A leucine on one of the target's helices lay at the centre of the binding site, beside a short loop carrying a glycine and an aspartate. The target was a nuclear transport factor 2 family protein from Burkholderiaceae, possibly a single domain of it, and the binder was a nanobody. All structures and effects on binding were computed, and none was measured. Residues are numbered sequentially along each chain, without an antibody numbering scheme.

Target sequence: MQTNTTVVQTFYDSLATGDLAKALSCLDENIEWITMWDYRANGRGPDAVAEGVLKPFVTDWKQAALVPDRFVAQDDSVISLGRFDLVHAVTGKRAVGRYAHAWTVKGGRIVRFEQFIDTLAVKNASH

Starting nanobody: EVQLVESGGGLVQAGGSLRLSCVASGIDIDTRYMAWYRQPPGNERDWVATITPFNTIYADSVKGRFTVSRDNAKNTLYLQMNSLEPEDTATYYCWDLFYRIWGQGTLVTVSS

The predicted pose of the binder on its target:
């Protein structure tokens, strides 16, 4: 039986290693994915996340690390804090900063994600 | 209508080489995010490698032995497997991120 923090860690680990099918399998079929930056899911579910967020993000950023360093969990909620370190594929510029992610986990699947991030750092590196 | 068809599997001795092919139809593989996975007999599917427009990322167990490449003219993804070990025995699948589809797989058996 996985803990809710373990489900979230599996998602991060899968992305970091490049196992995108496993990362997407962590998501509930009706997941709500809310972002602060411009990469947005248009609708619900893993397909919307893959199309609107994952694919454009991995296309734009030739090096990307989102590394959680602190978790706070209660009931269905997991808050992860971490740092991002990104290199843009076209401009070559680097964006470094911290993020907070709010996750909701039910039945061993992620049902909701909400991102809080330094959007200015990301936007400045993409120009 | 999108299909991925793997081929090139077979029986090979340890230390040998084999090249797998994944022919795509209904999509253009140029600049896509695609991957190779494998399922050893009686085990779960393992990630092998992911190819992006920028780079290729390999599982630690295959680094330096396996190479992924594309032939856009043939709309085909390749997995070149060198220095094969019995532990590489598995059914190999290719996968596309966008459509989240798998092929039927191709069996590789590595004998000692």
């Amino acid at each position: 039986m996985q803990t809710n923090t373990t489900v979230v860690q599996t998602f991060y680990d899968s992305l970091a290693t490049g196992d995108l099918a496993k990362a997407l399998s962590c998501l509930d079929e009706n997941i709500e994915w809310i972002t602060m930056w411009d990469y947005r899911a248009n609708g619900r579910g893993p397909d919307a996340v893959a199309e609107g967020v994952l694919k454009p993000f991995v296309t734009d950023w030739k090096q990307a690390a989102l590394v959680p360093d602190r978790f706070v969990a209660q009931d269905d909620s997991v808050i992860s804090l971490g740092r991002f370190d990104l290199v843009h594929a076209v401009t070559g510029k680097r964006a470094v900063g911290r993020y907070a992610h709010a996750w909701t986990v039910k039945g061993g699947r992620i049902v909701r994600f909400e991102q809080f991030i330094d959007t200015l750092a990301v936007k400045n590196a993409s120009h | 209508e999108v299909q991925l068809v793997e081929s090139g599997g077979g029986l090979v001795q340890a230390g040998g080489s084999l090249r797998l092919s994944c022919v795509a139809s209904g999509i253009d593989i140029d600049t896509r995010y695609m991957a190779w996975y494998r399922q050893p007999p009686g085990n779960e599917r393992d990630w092998v490698a992911t190819i992006t427009p920028f780079n290729t990322i390999y599982a630690d167990s295959v680094k330096g032995r396996f190479t992924v490449s594309r032939d856009n003219a043939k709309n085909t993804l390749y997995l070149q497997m060198n220095s094969l070990e019995p532990e590489d025995t598995a059914t190999y699948y290719c996968w596309d991120l966008f459509y989240r589809i798998w092929g039927q797989g191709t069996l590789v058996t590595v004998s000692s």

In the starting model, the nanobody's CDR3 covered the helical part of the site. Trp95 lay against target Leu20, Ala21 and Leu24, Leu97 against Leu20 and Leu54, and Phe98 against Glu51 and Lys55, while Arg100 touched Leu24 and formed a salt bridge with Asp47. Framework residues Tyr37, Trp47 and Trp102, together with Thr50 of CDR2, engaged the target between Thr17 and Ala21. Tyr33 of CDR1 met target Val58, and Phe54 of CDR2 reached Lys62 and Ala89. Each variant was compared with its parent, the best design up to that point.

The F54W variant was expected to be a weaker binder than the starting design. Binder Phe54 had rested on target Lys62 and Ala89, whereas tryptophan gave no reliable model of the complex. The larger ring may have fitted this surface poorly.

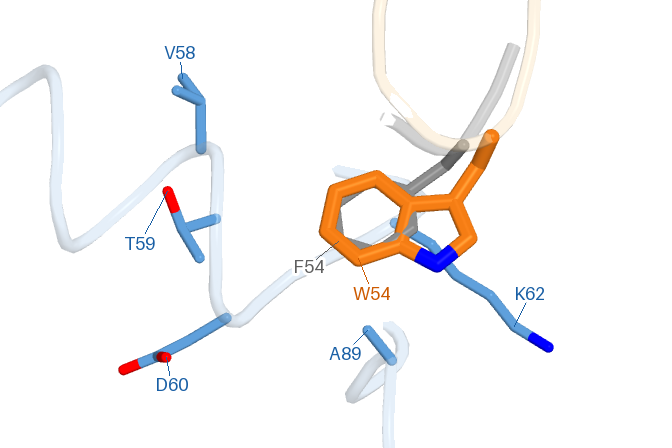
F54W near target Val58, Thr59, Lys62 and Ala89, with the old side chain in gray, the new one in orange and target residues in blue. Throughout, dashed lines are the polar contacts of just the one model drawn; the discussion ignores those that don't recur across predictions.

With F54M, the modelled interface also deteriorated, and the nanobody could not be placed with confidence. Methionine is hydrophobic but flexible, and perhaps could not replace a flat ring against target Ala89 and the aliphatic stem of Lys62.

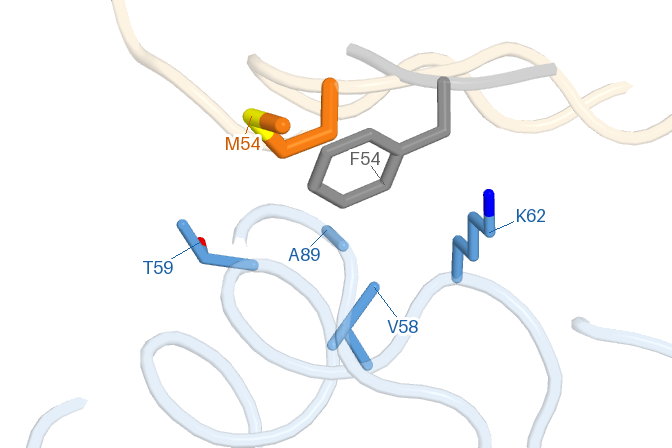
F54M beside target Val58, Thr59, Lys62 and Ala89.

Combining Y33W, L97K and F98Y gave a variant expected to be a much weaker binder, with no dependable pose. It removed the hydrogen bond from binder Tyr33 to the target Val58 backbone, put a charge where Leu97 had met Leu20 and Leu54, and added a hydroxyl to the ring beside Glu51 and Lys55. These effects could not be separated.

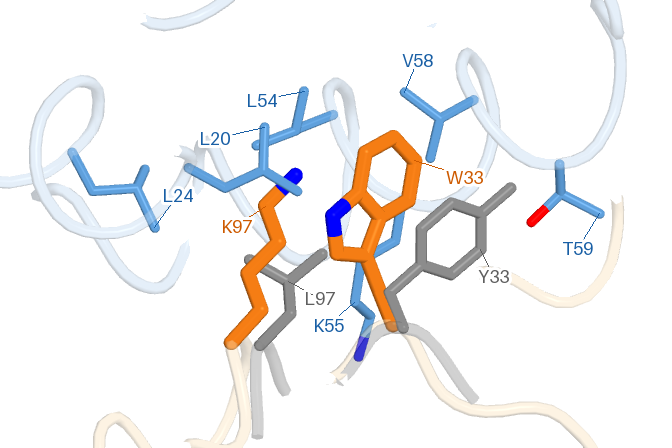
Y33W and L97K laid onto the parent's pose, near target Leu20, Leu54, Lys55 and Val58.

Under Y33V, N55S and L97T together, the modelled interface deteriorated sharply and the binding mode became uncertain. Binder Asn55 had made no lasting contact, but the other substitutions shortened side chains that had covered target Val58, Leu20 and Leu54. Lost hydrophobic packing was a plausible cause, though no single substitution could be blamed.

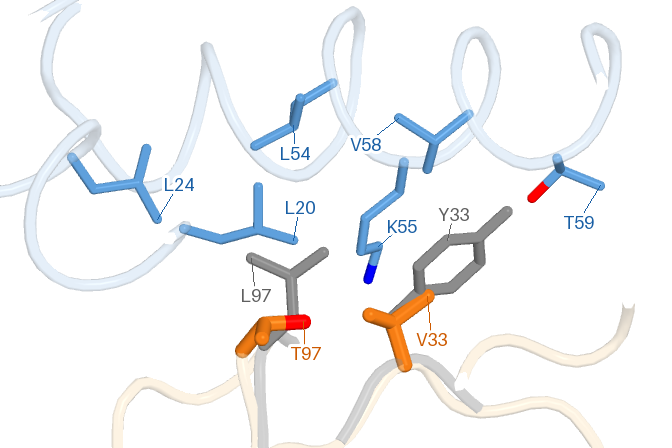
L97T and Y33V superimposed on the parent's pose, with target Leu20, Leu24, Leu54 and Val58.

Y33T left the modelled interface about as good as before. Threonine only grazed target Leu20 and Val58 and lacked the tyrosine's hydrogen bond to the Val58 backbone. Binder Asn55, however, gained a hydrogen bond to the target Lys62 backbone, which may have offset the loss. The starting design remained the parent.

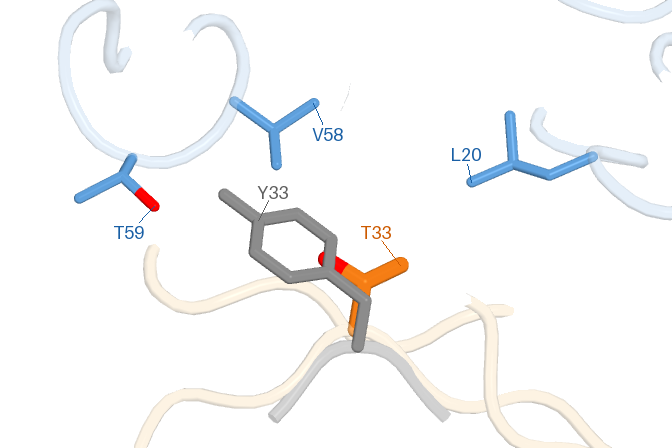
Y33T next to target Leu20, Val58 and Thr59.

The CDR3 substitution Y99D produced a variant expected to be a much stronger binder. Neither tyrosine nor aspartate made steady contact with the target, so direct interactions did not explain the gain. Neighbouring Arg100 gained packing against target Asp47 and Ala50, and binder Tyr33 moved its hydrogen bond from the Val58 backbone to that of Gly18. Binder Trp47 lost contact with Gly18, as did Leu97 with Leu54. Aspartate may have acted through the shape of CDR3. This variant became the parent.

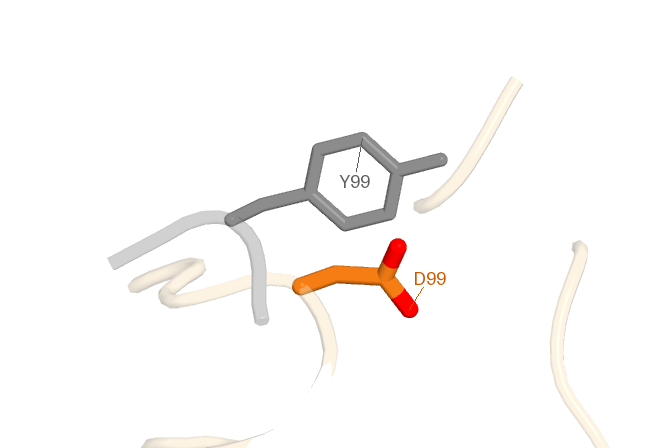
Y99D, with no target residue close enough to be drawn.

When F98L was added, the modelled interface deteriorated greatly. Phe98 had lain against target Lys55 in the new parent, and leucine touched both Lys55 and Glu51. However, binder Arg100 lost its packing on Ala50 and Glu51, and Tyr33 its bond to Gly18. The phenyl ring probably suited the lysine better and may have helped position the surrounding loop.

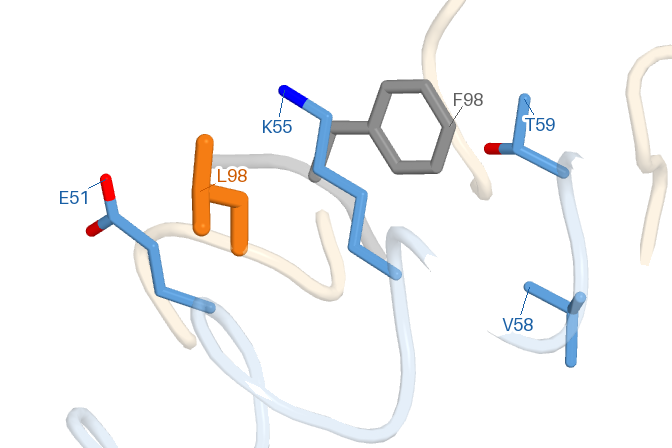
F98L alongside target Glu51, Lys55, Val58 and Thr59.

A much weaker binder was expected from T50R in CDR2, for which no convincing pose emerged. The small threonine had hydrogen-bonded to the backbone of target Gly18. A long, charged arginine probably had too little room against this loop.

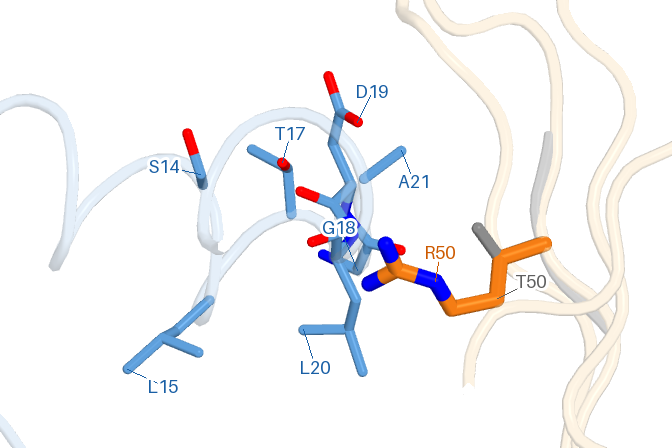
T50R placed on the parent's pose, near target Thr17, Gly18, Asp19 and Leu20.

Y33F, which removed only a hydroxyl, made the modelled interface deteriorate. In this parent, Tyr33 had bonded to the target Gly18 backbone and touched Gly18, Leu20 and Val58, whereas phenylalanine retained only Val58. The hydroxyl appeared to hold the ring toward the target loop, although the neutral result of Y33T in the earlier parent showed that tyrosine was not always required.

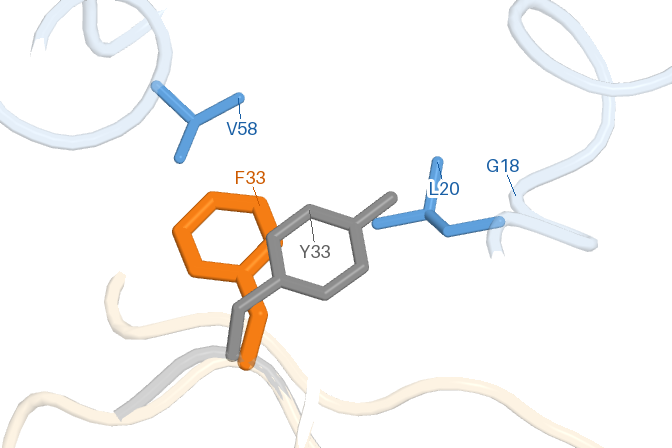
Y33F with target Gly18, Leu20 and Val58.

The R100P variant was expected to be a far weaker binder. Arginine had formed salt bridges with target Asp47 and Glu51 while also lying against Leu24 and Ala50. Proline made no stable contact, and binder Tyr33 lost its bond to Gly18. The loss of both charge and reach was the likely cause, perhaps compounded by a more constrained CDR3 backbone.

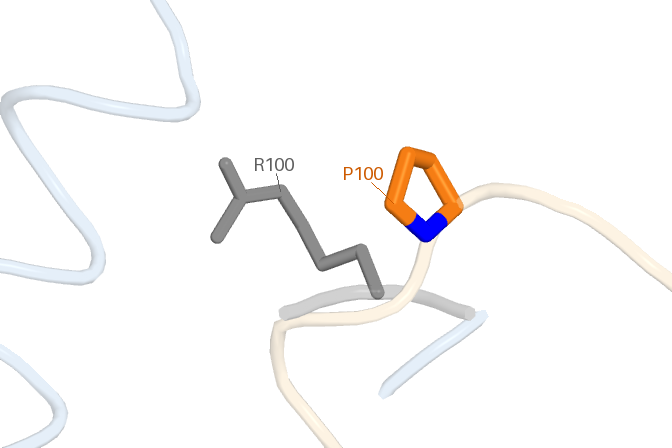
R100P with the parent laid onto the new pose and no target residue near enough to be drawn.

After F98H, the modelled interface deteriorated severely. Histidine hydrogen-bonded to target Glu51 but gave up the packing on Lys55. Binder Tyr33 left Gly18 and Leu20 and bonded to the Thr59 backbone, and Arg100 lost contact with Ala50. The new polar interaction apparently did not compensate for replacing the larger, nonpolar ring.

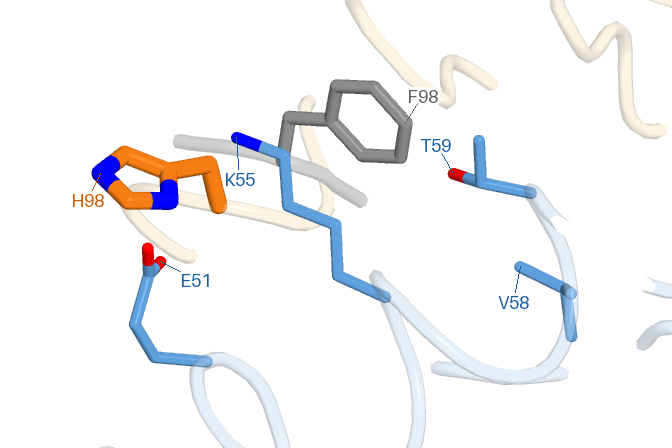
F98H close to target Glu51, Lys55, Val58 and Thr59.

F54S was likewise expected to yield a much weaker binder. Serine scarcely reached target Lys62 and lost Ala89 altogether. Farther away, the bond from binder Tyr33 to Gly18 and the salt bridge from Arg100 to Glu51 disappeared, suggesting that Phe54 helped to seat the whole nanobody.

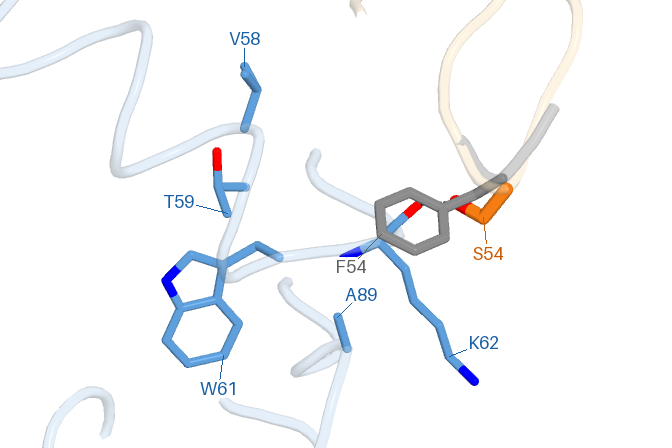
F54S facing target Trp61, Lys62 and Ala89.

With W95F, F98N and R100K in CDR3, the modelled interface deteriorated greatly, leaving no trustworthy pose. The variant shrank the ring over target Leu20, Ala21 and Leu24, removed the ring on Lys55, and changed the group paired with Asp47 and Glu51. Lysine preserved the positive charge, but its adequacy could not be judged from this combination.

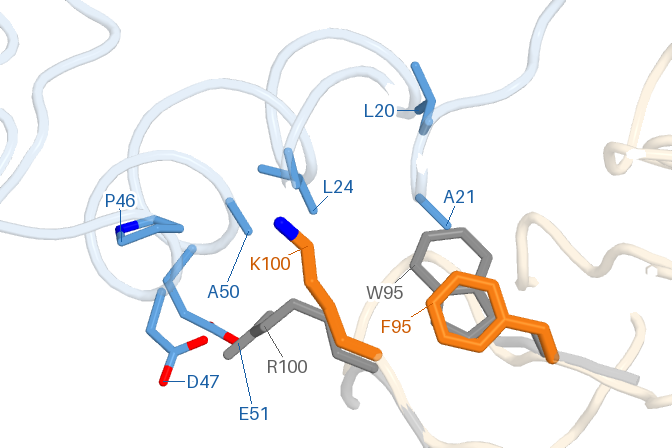
R100K and W95F overlaid on the parent's pose, with target Leu20, Ala21, Leu24, Asp47 and Glu51.

Introducing L97R gave a variant expected to be a much weaker binder, again without a well-defined complex. Leu97 had touched target Leu20 in a nonpolar patch that also included Leu24 and Leu54. Burying a charge there was probably costly.

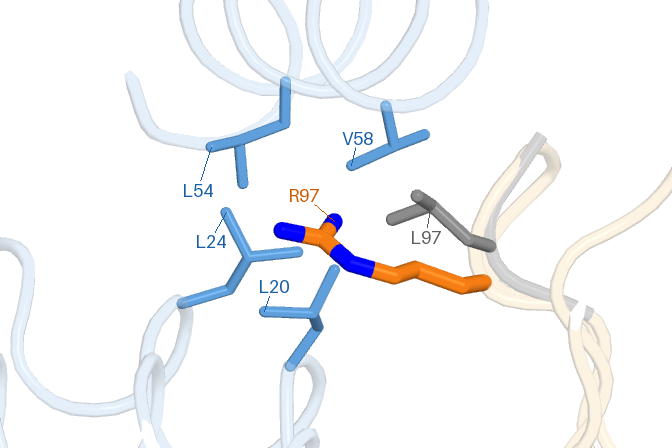
L97R set on the parent's pose among target Leu20, Leu24, Leu54 and Val58.

The modelled interface deteriorated steeply with F54P. Proline kept contact with target Lys62 but not Ala89, while binder Tyr33 lost its bond to Gly18 and Arg100 its packing on Asp47 and Glu51. Taken with tryptophan, methionine and serine, this suggested that position 54 depended on the particular size and shape of phenylalanine.

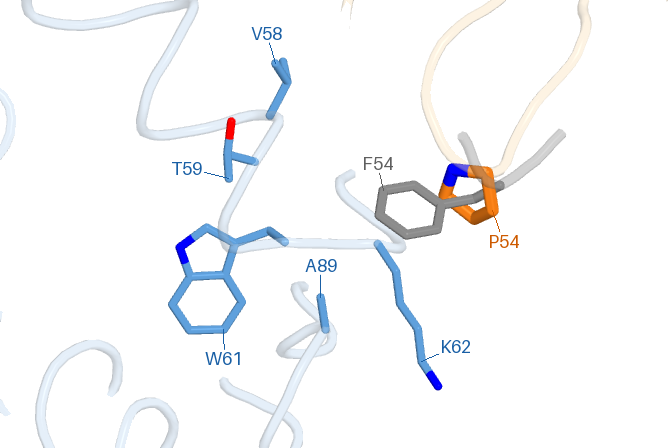
F54P near target Trp61, Lys62 and Ala89.

L97F resulted in a variant expected to be a stronger binder. Where leucine had reached only target Leu20, phenylalanine also lay against Leu24, Leu54 and Lys55, and probably filled the nonpolar patch more completely. Binder Tyr33 returned its hydrogen bond from Gly18 to Val58, and Arg100 lost packing on Glu51 but kept the salt bridge. This variant, carrying Y99D and L97F, became the parent.

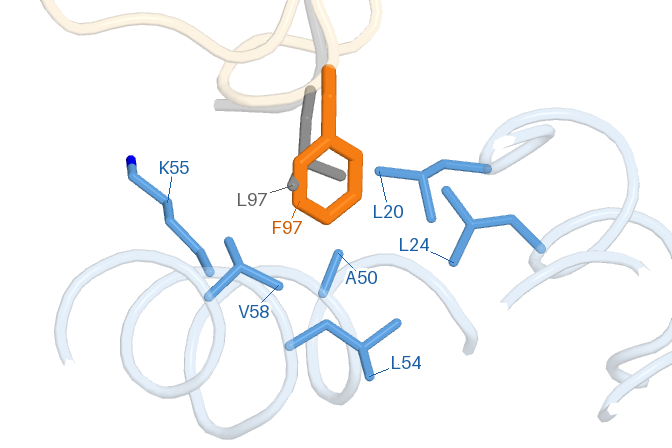
L97F surrounded by target Leu20, Leu24, Ala50, Leu54 and Lys55.

For N55S, the modelled interface was essentially unchanged. Neither side chain at this CDR2 position held a steady contact with the target. Binder Phe97 gained contact with target Ala50 while Trp95 lost Leu24, and the substitution was not carried forward.

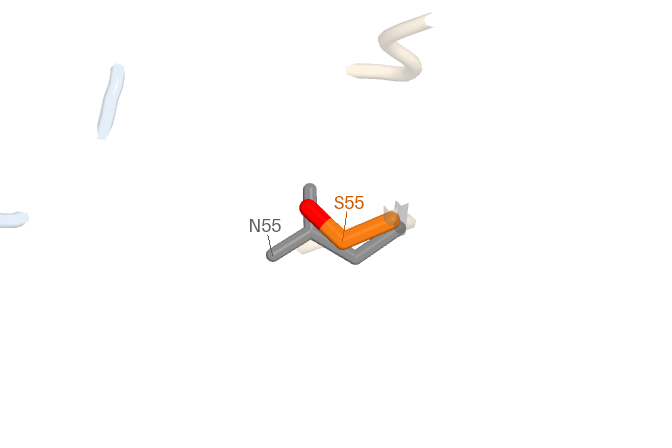
N55S, with no target residue within drawing distance.

The variant bearing Y33R, F97A and R100N was expected to be a far weaker binder and could not be reliably positioned. It replaced the ring on target Val58 with a charge, withdrew most of the side chain covering Leu20, Leu24 and Leu54, and removed the cation paired with Asp47 and Glu51. Any of these changes could have contributed.

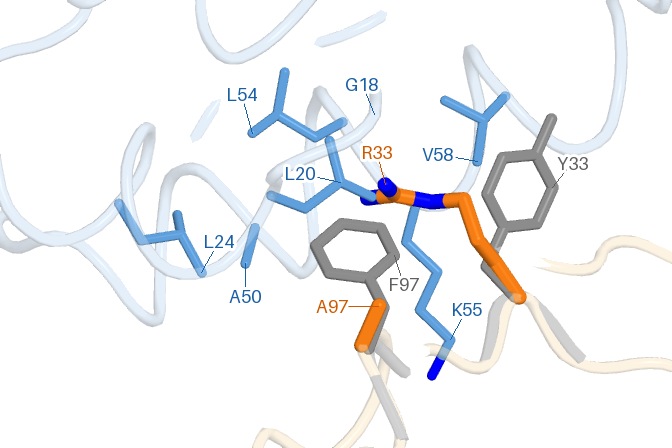
Y33R and F97A mapped onto the parent's pose, near target Leu20, Leu24, Leu54 and Val58.

With T31G and R32H in CDR1 and P53A in CDR2, the modelled interface improved. None of these positions made steady contact with the target before or after. Binder Tyr33 shifted its hydrogen bond from Val58 back to Gly18, Asn55 bonded to the Lys62 backbone, and Phe97 reached Ala50. Altered loop geometry may have allowed these adjustments, but the benefit could not be assigned to one substitution. All three were retained.

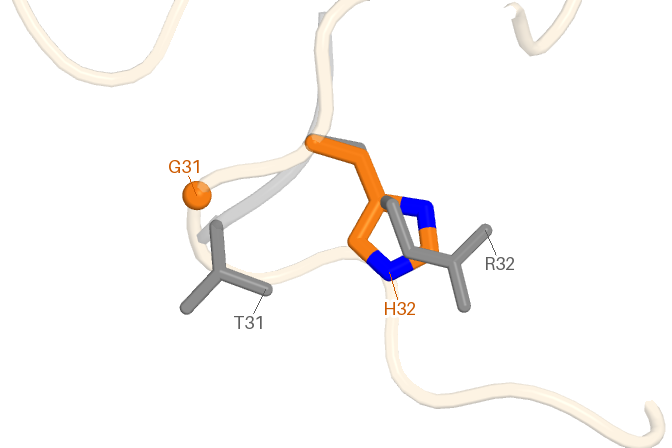
T31G and R32H, with no target residue near enough to be shown.

That variant was the best overall, differing from the start by T31G, R32H, P53A, L97F and Y99D. Its interface was modelled with confidence, and it was expected to be a much stronger binder than the starting nanobody.

Final nanobody: EVQLVESGGGLVQAGGSLRLSCVASGIDIDGHYMAWYRQPPGNERDWVATITAFNTIYADSVKGRFTVSRDNAKNTLYLQMNSLEPEDTATYYCWDFFDRIWGQGTLVTVSS

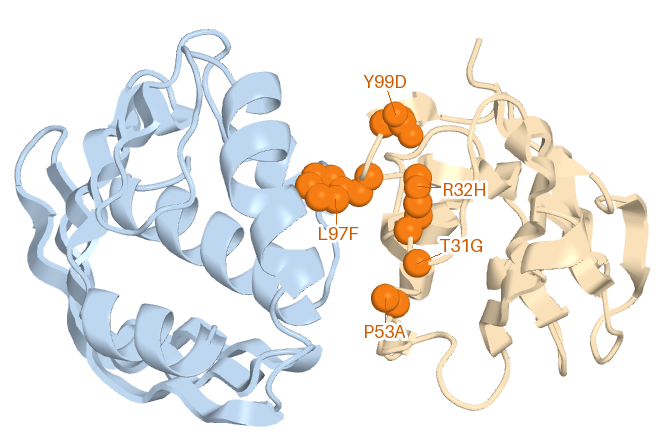
The final complex, with the target in pale blue, the binder in pale orange and side chains that differ from the start as orange spheres.

For this target, the predictions favored aromatic coverage of the helical patch formed by Leu20, Ala21, Leu24 and Leu54, supplied by binder Trp95 and Phe97. Around it, they favored Phe98 against target Lys55, Phe54 against Lys62 and Ala89, and a long, positively charged Arg100 paired with Asp47 and Glu51. The target's Gly18 backbone was best served by a small, polar Thr50 and the hydroxyl of Tyr33. Binder Tyr37 hydrogen-bonded to Asp19 and the Ala21 backbone, with Trp47 and Trp102 packing nearby, although these framework positions were never varied. Away from direct contact, the predictions favored Asp99 and the combination of Gly31, His32 and Ala53. They disfavored a positive charge at position 97, arginine at 50, proline at 100, and every tested replacement of Phe54 or Phe98.